Substitutions in a minibinder against an Acetobacter LprI-like protein

The target is an Acetobacter protein containing a lysozyme inhibitor LprI-like N-terminal domain, and the sequence used may be one domain of it. The binding site is almost entirely helical, with nonpolar patches set among charged and polar side chains.

Target sequence: MDAAGGVDPAMIECGGQELERRNADLNRAYKALSTKVVRGEVLAHLRTSERSWMKFRDDECDLIGAAYGDGSLTKILFQQCLIDATKTRTKTLENYLQQPDFSQP

Starting binder, 80 residues: DDEDEEENKKIIEKIIKKIEKDPVGKFAKRQKKIYLEAILELYKAKDYSEALLKAVIRLYKLYKKYVKNVEKLEGLAKED

The binder meets the site mainly through helices 2 and 3. All structures and changes in binding reported here are predictions, not measurements. Each variant is built on and compared with the template, the best design so far. Substituted residues belong to the binder, and the residues they contact belong to the target.

Variant 1. K26A, L59R and L62E replace loop residue Lys26, which grazes Asp58, and two leucines in helix 3. Leu59 packs against Ile12 and Glu13, and Leu62 against Glu13, Gly16 and Gln17. Following these substitutions, the complex is predicted to be far less stable. No reliable binding mode emerges. Charging both leucine positions probably disrupts their packing, and Glu62 may be repelled by the target's Glu13.

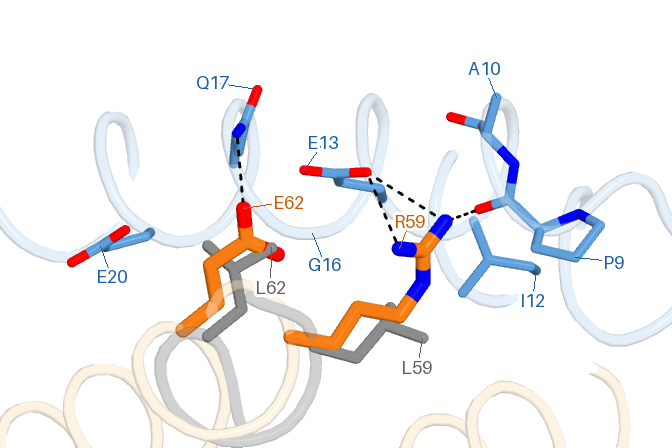
L62E and L59R near target Ile12, Glu13, Gly16 and Gln17, with old side chains gray, new ones orange and target residues blue. Throughout, dashed lines are the polar contacts of just the one model drawn; the discussion ignores those that don't recur across predictions.

Variant 2. F27H changes a loop residue lying against Met54, Lys55 and Asp58, while A38V enlarges a helix 2 residue touching Pro9 and Ile12. The target is expected to be bound better than by the template, so both substitutions are carried forward. His27 gives up Lys55 but keeps its other partners and hydrogen-bonds to Asp58. Val38 additionally reaches Val7, although binder Ile34 loses Ile12. Either a polar ring beside the carboxylate or fuller nonpolar packing could account for the gain.

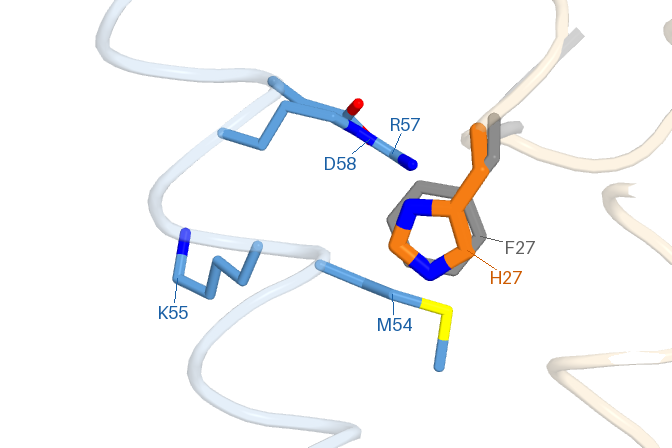
F27H with target Met54, Lys55, Arg57 and Asp58.

Variant 3. Y35F alters a helix 2 residue resting on Ile12, and N69L and A77I alter helix 3. Asn69 touches Asn23, Ala77 touches Tyr30 and Glu50, and they form backbone hydrogen bonds with Asn27 and Arg51, respectively. The variant is predicted to keep roughly the affinity of the template, which is retained. Phe35 stays on Ile12, Leu69 adds Glu20 and Ala24, and Ile77 adds packing on Arg51 and Met54. Losses elsewhere, including binder Tyr66's contact with Leu82, may offset these additions.

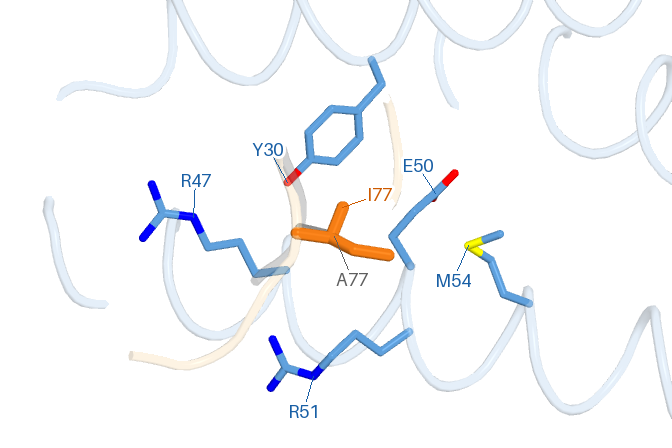
A77I with target Tyr30, Glu50, Arg51 and Met54.

Variant 4. E37Q and L42F fall in helix 2, where Glu37 forms a salt bridge with Lys75 and Leu42 touches Pro9. L76E replaces a helix 3 contact with Tyr30. Following these substitutions, the modelled complex is much less stable, and the binder has no dependable placement. Loss of the salt bridge or crowding by the phenylalanine ring could contribute, but neither is separable from L76E.

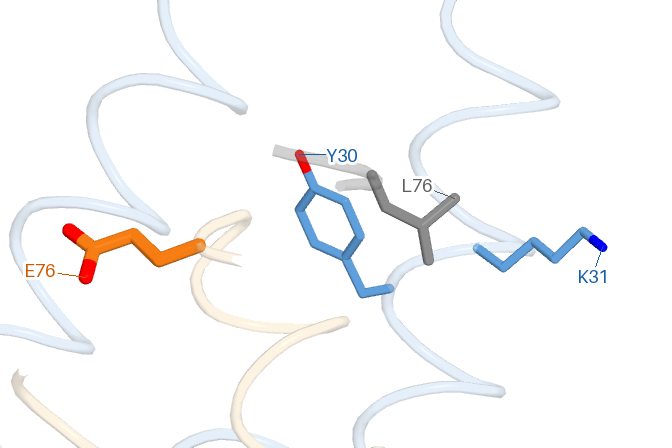
L76E near target Tyr30 and Lys31, with the variant laid onto the template's pose.

Variant 5. L73Q replaces a helix 3 leucine packed against Leu26, Tyr30, Glu50 and Met54. K78Q and E79D change tail residues with only marginal contact near Arg51. The target is predicted to be bound about as well as by the template, which stays in place. Gln73 trades the packing for hydrogen bonds to Asn23 and Arg57, and binder Lys65 gains a salt bridge with Glu20. The tail remains peripheral. The new polar interactions plausibly compensate for the lost leucine.

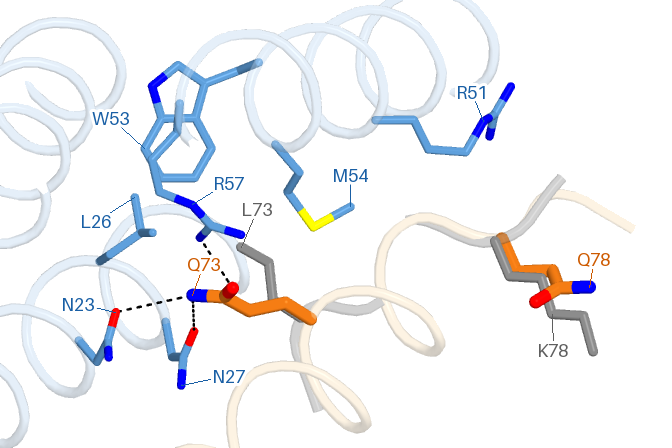
L73Q and K78Q with target Asn23, Leu26, Arg51, Met54 and Arg57.

Variant 6. Y35V, Y66K and A77D replace Tyr35 on Ile12, Tyr66 in helix 3 on Leu19 and Leu82, and Ala77 beside Tyr30, Glu50 and Arg51. The variant is expected to lose a great deal of affinity for the target. No convincing complex forms in the model. Two aromatic rings leave nonpolar partners, while charges are introduced near the target's leucines and its Glu50, any of which could be costly.

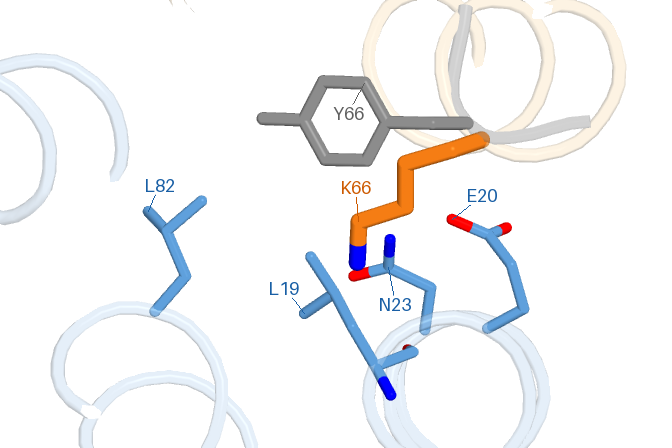
Y66K near target Leu19, Glu20, Asn23 and Leu82, with the variant laid onto the template's pose.

Variant 7. Q31T shortens a helix 2 residue that packs on Phe78 and Leu82. It is paired with A77D, at the alanine beside Tyr30, Glu50 and Arg51. Following these substitutions, the complex is computed to be less stable. Thr31 scarcely reaches its partners, and Asp77 touches only Arg51, without the backbone hydrogen bond. Binder Leu73 also loses Leu26 and Tyr30. Threonine appears too short, and aspartate may loosen the end of helix 3 by avoiding Glu50.

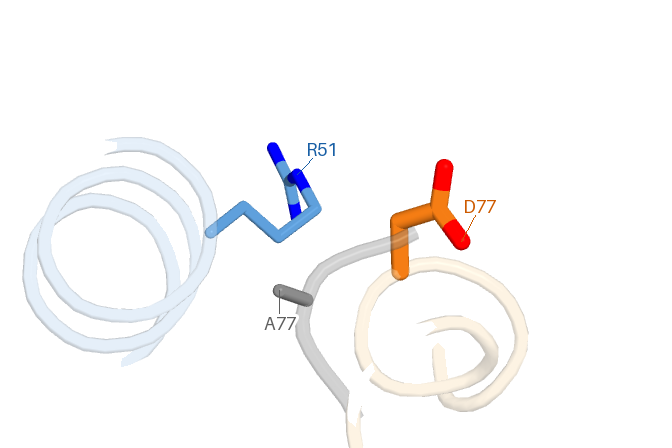
A77D beside target Arg51, with the template laid onto the variant's pose.

Variant 8. Y66N replaces the tyrosine on Leu19 and Leu82, and L73F the leucine on Leu26, Tyr30, Glu50 and Met54. The target is predicted to be bound far worse than by the template. Asn66 keeps Leu19 and hydrogen-bonds to the Gly16 backbone, but loses Leu82. Phe73 retains the leucine's partners, while binder Asn69 loses its backbone hydrogen bond to Asn27. The larger ring may displace helix 3, though the contacts do not readily explain so large a loss.

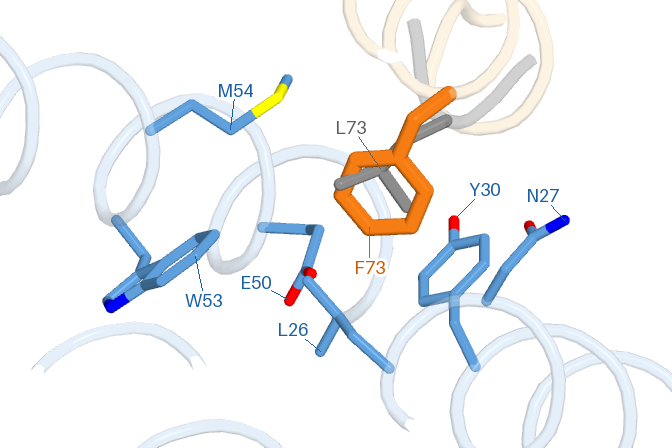
L73F with target Leu26, Tyr30, Glu50 and Met54.

Variant 9. Q31M and A77I put larger nonpolar side chains in place of the glutamine on Phe78 and Leu82 and the alanine beside Tyr30, Glu50 and Arg51. The variant is expected to have about the same affinity as the template and is not carried forward. Met31 adds Gln79, and Ile77 again packs on Arg51 and Met54, while binder Glu74 loses Met54. Both positions seem to have room for these side chains, without a net benefit.

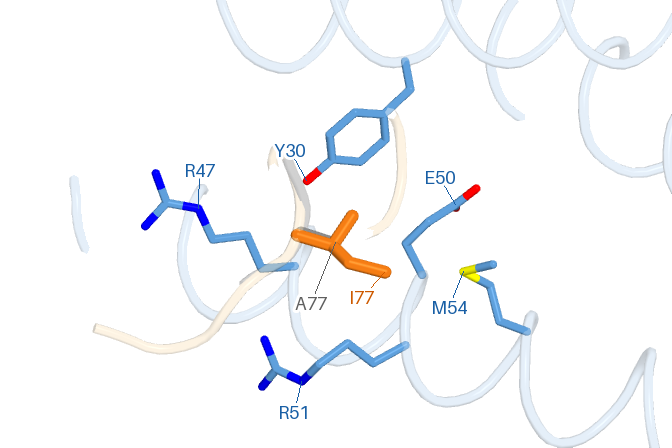
A77I with target Tyr30, Arg47, Glu50, Arg51 and Met54.

Variant 10. N69L and L76D both lie in helix 3, where Asn69 contacts Asn23 and Asn27, and Leu76 packs on Tyr30. Following this pair of substitutions, the complex is predicted to be far less stable. The model finds no well-defined pose. Leu69 is tolerated in variant 3, which suggests that Asp76 is unfavorable in this particular background, but there are no contacts to show why.

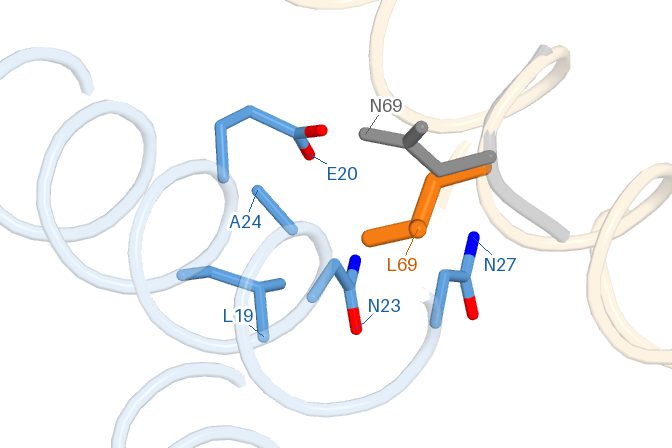
N69L near target Glu20, Asn23, Ala24 and Asn27, with the variant laid onto the template's pose.

Variant 11. Y66N and N69L change adjacent turns of helix 3, replacing the tyrosine on Leu19 and Leu82 and the asparagine at Asn23 and Asn27. The target is expected to be bound much more weakly than by the template. The binder's position is again uncertain. Losing the tyrosine's packing may be uncompensated in this combination, although that remains conjecture.

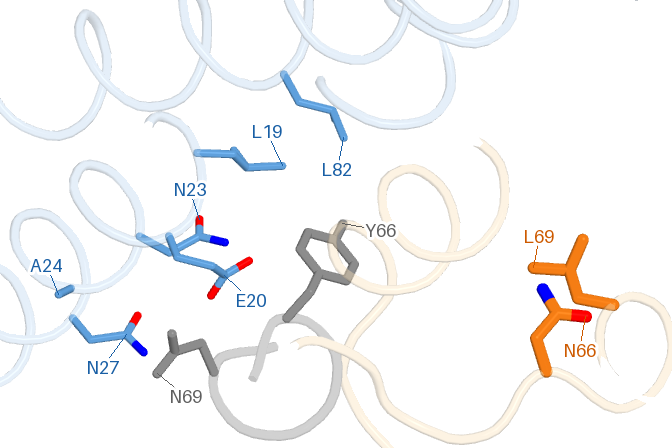
N69L and Y66N near target Leu19, Asn23, Asn27 and Leu82, with the variant laid onto the template's pose.

Variant 12. I34T alters a helix 2 residue packed on Lys75 and Phe78, and L73F the leucine against Leu26, Tyr30, Glu50 and Met54. The variant is predicted to lose affinity for the target. Thr34 touches Ile12 and Lys75 but not Phe78, and Phe73 misses Tyr30. As in variant 8, binder Asn69 loses its backbone hydrogen bond to Asn27. Reduced nonpolar packing at position 34 and excess bulk at position 73 are both plausible causes.

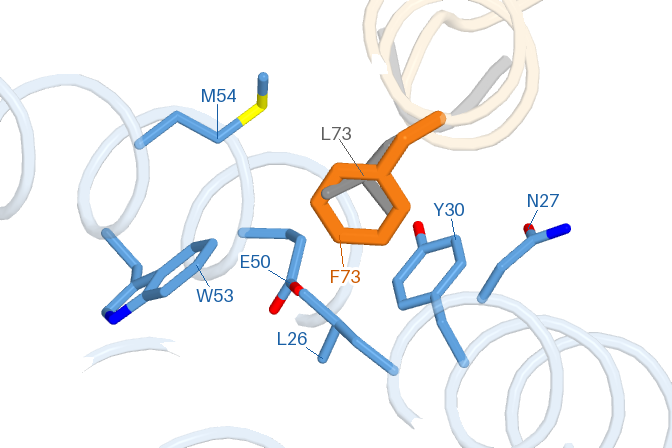
L73F with target Leu26, Asn27, Tyr30, Glu50 and Met54.

Variant 13. Y66N, N69L and L76D together replace Tyr66 on Leu19 and Leu82, Asn69 at Asn23 and Asn27, and Leu76 on Tyr30. Following these substitutions, the modelled complex is more stable, and all three enter the template. Asn66 packs on Leu19 and Glu20 and hydrogen-bonds to Asn23 and the backbone of Gly16 and Glu20. Leu69 covers Glu20, Asn23 and Ala24 while preserving the bond to Asn27, and Asp76 stays against Tyr30. Binder Tyr35 also gains Gln79. The small amide and neighboring leucine may fit the target helix more closely. However, the contacts do not explain why the trio succeeds when the pairs in variants 10 and 11 fare so poorly.

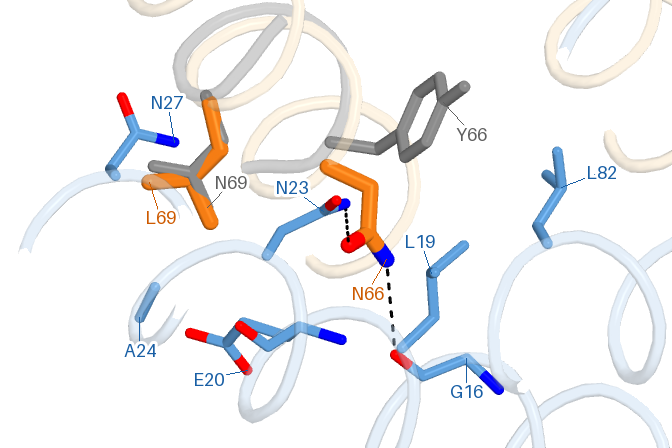
Y66N and N69L with target Gly16, Leu19, Glu20, Asn23, Ala24 and Asn27.

Variant 14. I34D, N66M and K78W replace Ile34 on Lys75 and Phe78, Asn66 with its hydrogen bonds to Gly16, Glu20 and Asn23, and Lys78, which brushes Arg47 and Arg51. The target is predicted to be bound far worse than by the template. Asp34 keeps only Lys75, Met66 makes no persistent contact, and Trp78 packs on Arg51. Binder Lys72 also comes close to the like-charged target Lys31. The tail contact probably cannot repay the lost hydrogen bonds and Phe78 packing.

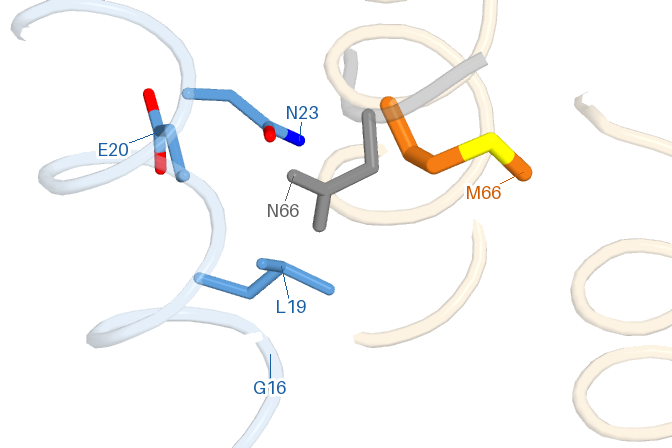
N66M with target Gly16, Leu19, Glu20 and Asn23.

Variant 15. I34A and Y35R change neighbors in helix 2. Ile34 packs on Lys75 and Phe78, while Tyr35 touches Ile12 and hydrogen-bonds to Gln79. The variant is expected to lose much of its affinity for the target. No credible pose is obtained. Alanine likely leaves a gap at Phe78, and arginine may suit the nonpolar Ile12 poorly.

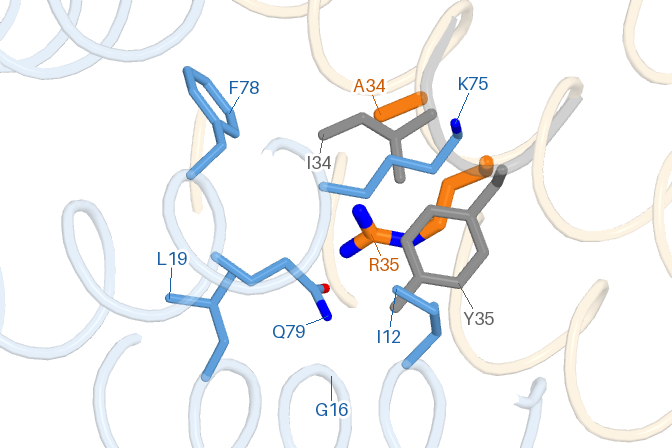
Y35R and I34A near target Ile12, Lys75, Phe78 and Gln79, with the variant laid onto the template's pose.

Variant 16. L69T and E74Q lie in helix 3, where Leu69 covers Glu20, Asn23 and Ala24, and Glu74 touches Met54. Following these substitutions, the complex is predicted to be less stable. Thr69 hydrogen-bonds to Glu20 and keeps the backbone bond to Asn27 but loses Ala24, while Gln74 remains on Met54. Binder Asn66 loses Leu19, and binder Tyr35 loses Gln79. Leucine may help seat Asn66 in this template, although an effect of the charge removed at position 74 cannot be excluded.

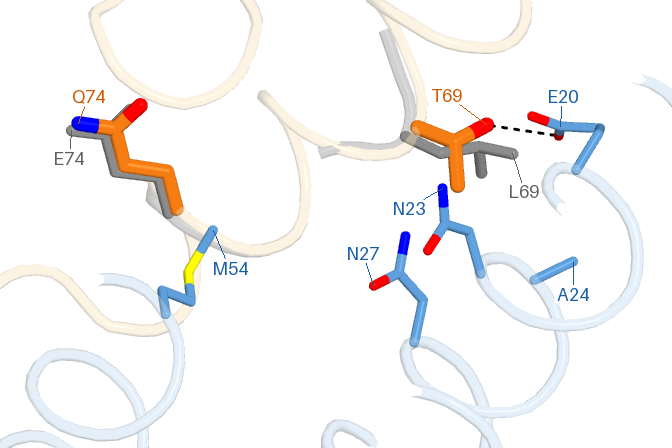
L69T and E74Q with target Glu20, Asn23, Ala24, Asn27 and Met54.

Variant 17. Q31K, I34T and N66R replace Gln31, which now hydrogen-bonds to Arg57 and touches Leu82, Ile34 on Lys75 and Phe78, and Asn66 against Gly16, Leu19, Glu20 and Asn23. The target is expected to be bound much worse than by the template. The binder cannot be placed reliably. Lys31 may be repelled by the target's Arg57, threonine offers less nonpolar surface, and arginine is probably too long to reproduce the asparagine's bonds.

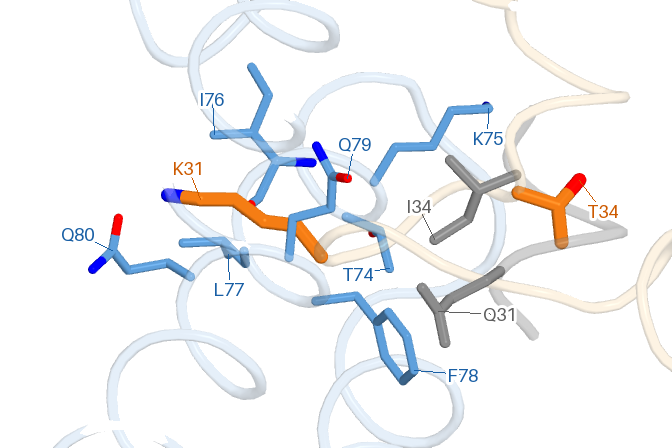
Q31K and I34T near target Lys75, Phe78 and Gln79, with the variant laid onto the template's pose.

The best design overall is variant 13, which carries F27H, A38V, Y66N, N69L and L76D. It is predicted to bind better than the starting design, and its interface is modelled with confidence.

Final sequence: DDEDEEENKKIIEKIIKKIEKDPVGKHAKRQKKIYLEVILELYKAKDYSEALLKAVIRLYKLYKKNVKLVEKLEGDAKED

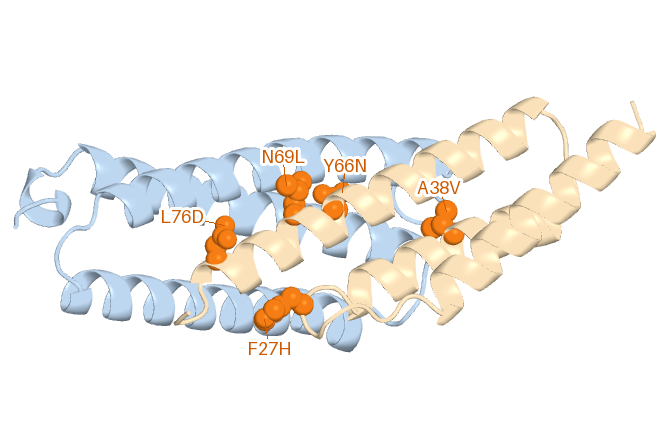
The final complex, with the target pale blue, the binder pale orange and side chains that differ from the start shown as orange spheres.

The predictions favor a binder that combines nonpolar packing with closely placed polar groups, though no substitution is tested alone. The loop and helix 2 are best served by histidine at 27 beside target Asp58, a long uncharged side chain at 31, isoleucine at 34 against Phe78, an aromatic ring at 35 and valine at 38 against Ile12. Binder Arg30, Lys33, Glu37, Arg58 and Lys65 supply salt bridges to target Asp62, Asp70, Lys75, Glu13 and Glu20, respectively.

In helix 3, the predictions favor leucines at 59 and 62 over target Glu13, and Asn66, Leu69 and Asp76 only as a set. Position 73, facing target Leu26 and Met54, accepts leucine or glutamine, and position 77 accepts alanine or isoleucine. The changes to avoid, each seen only in variants with weaker predicted binding, are smaller or polar residues at 34, valine or arginine at 35, charges at 59 and 62, long flexible side chains at 66, phenylalanine at 73 and aspartate at 77.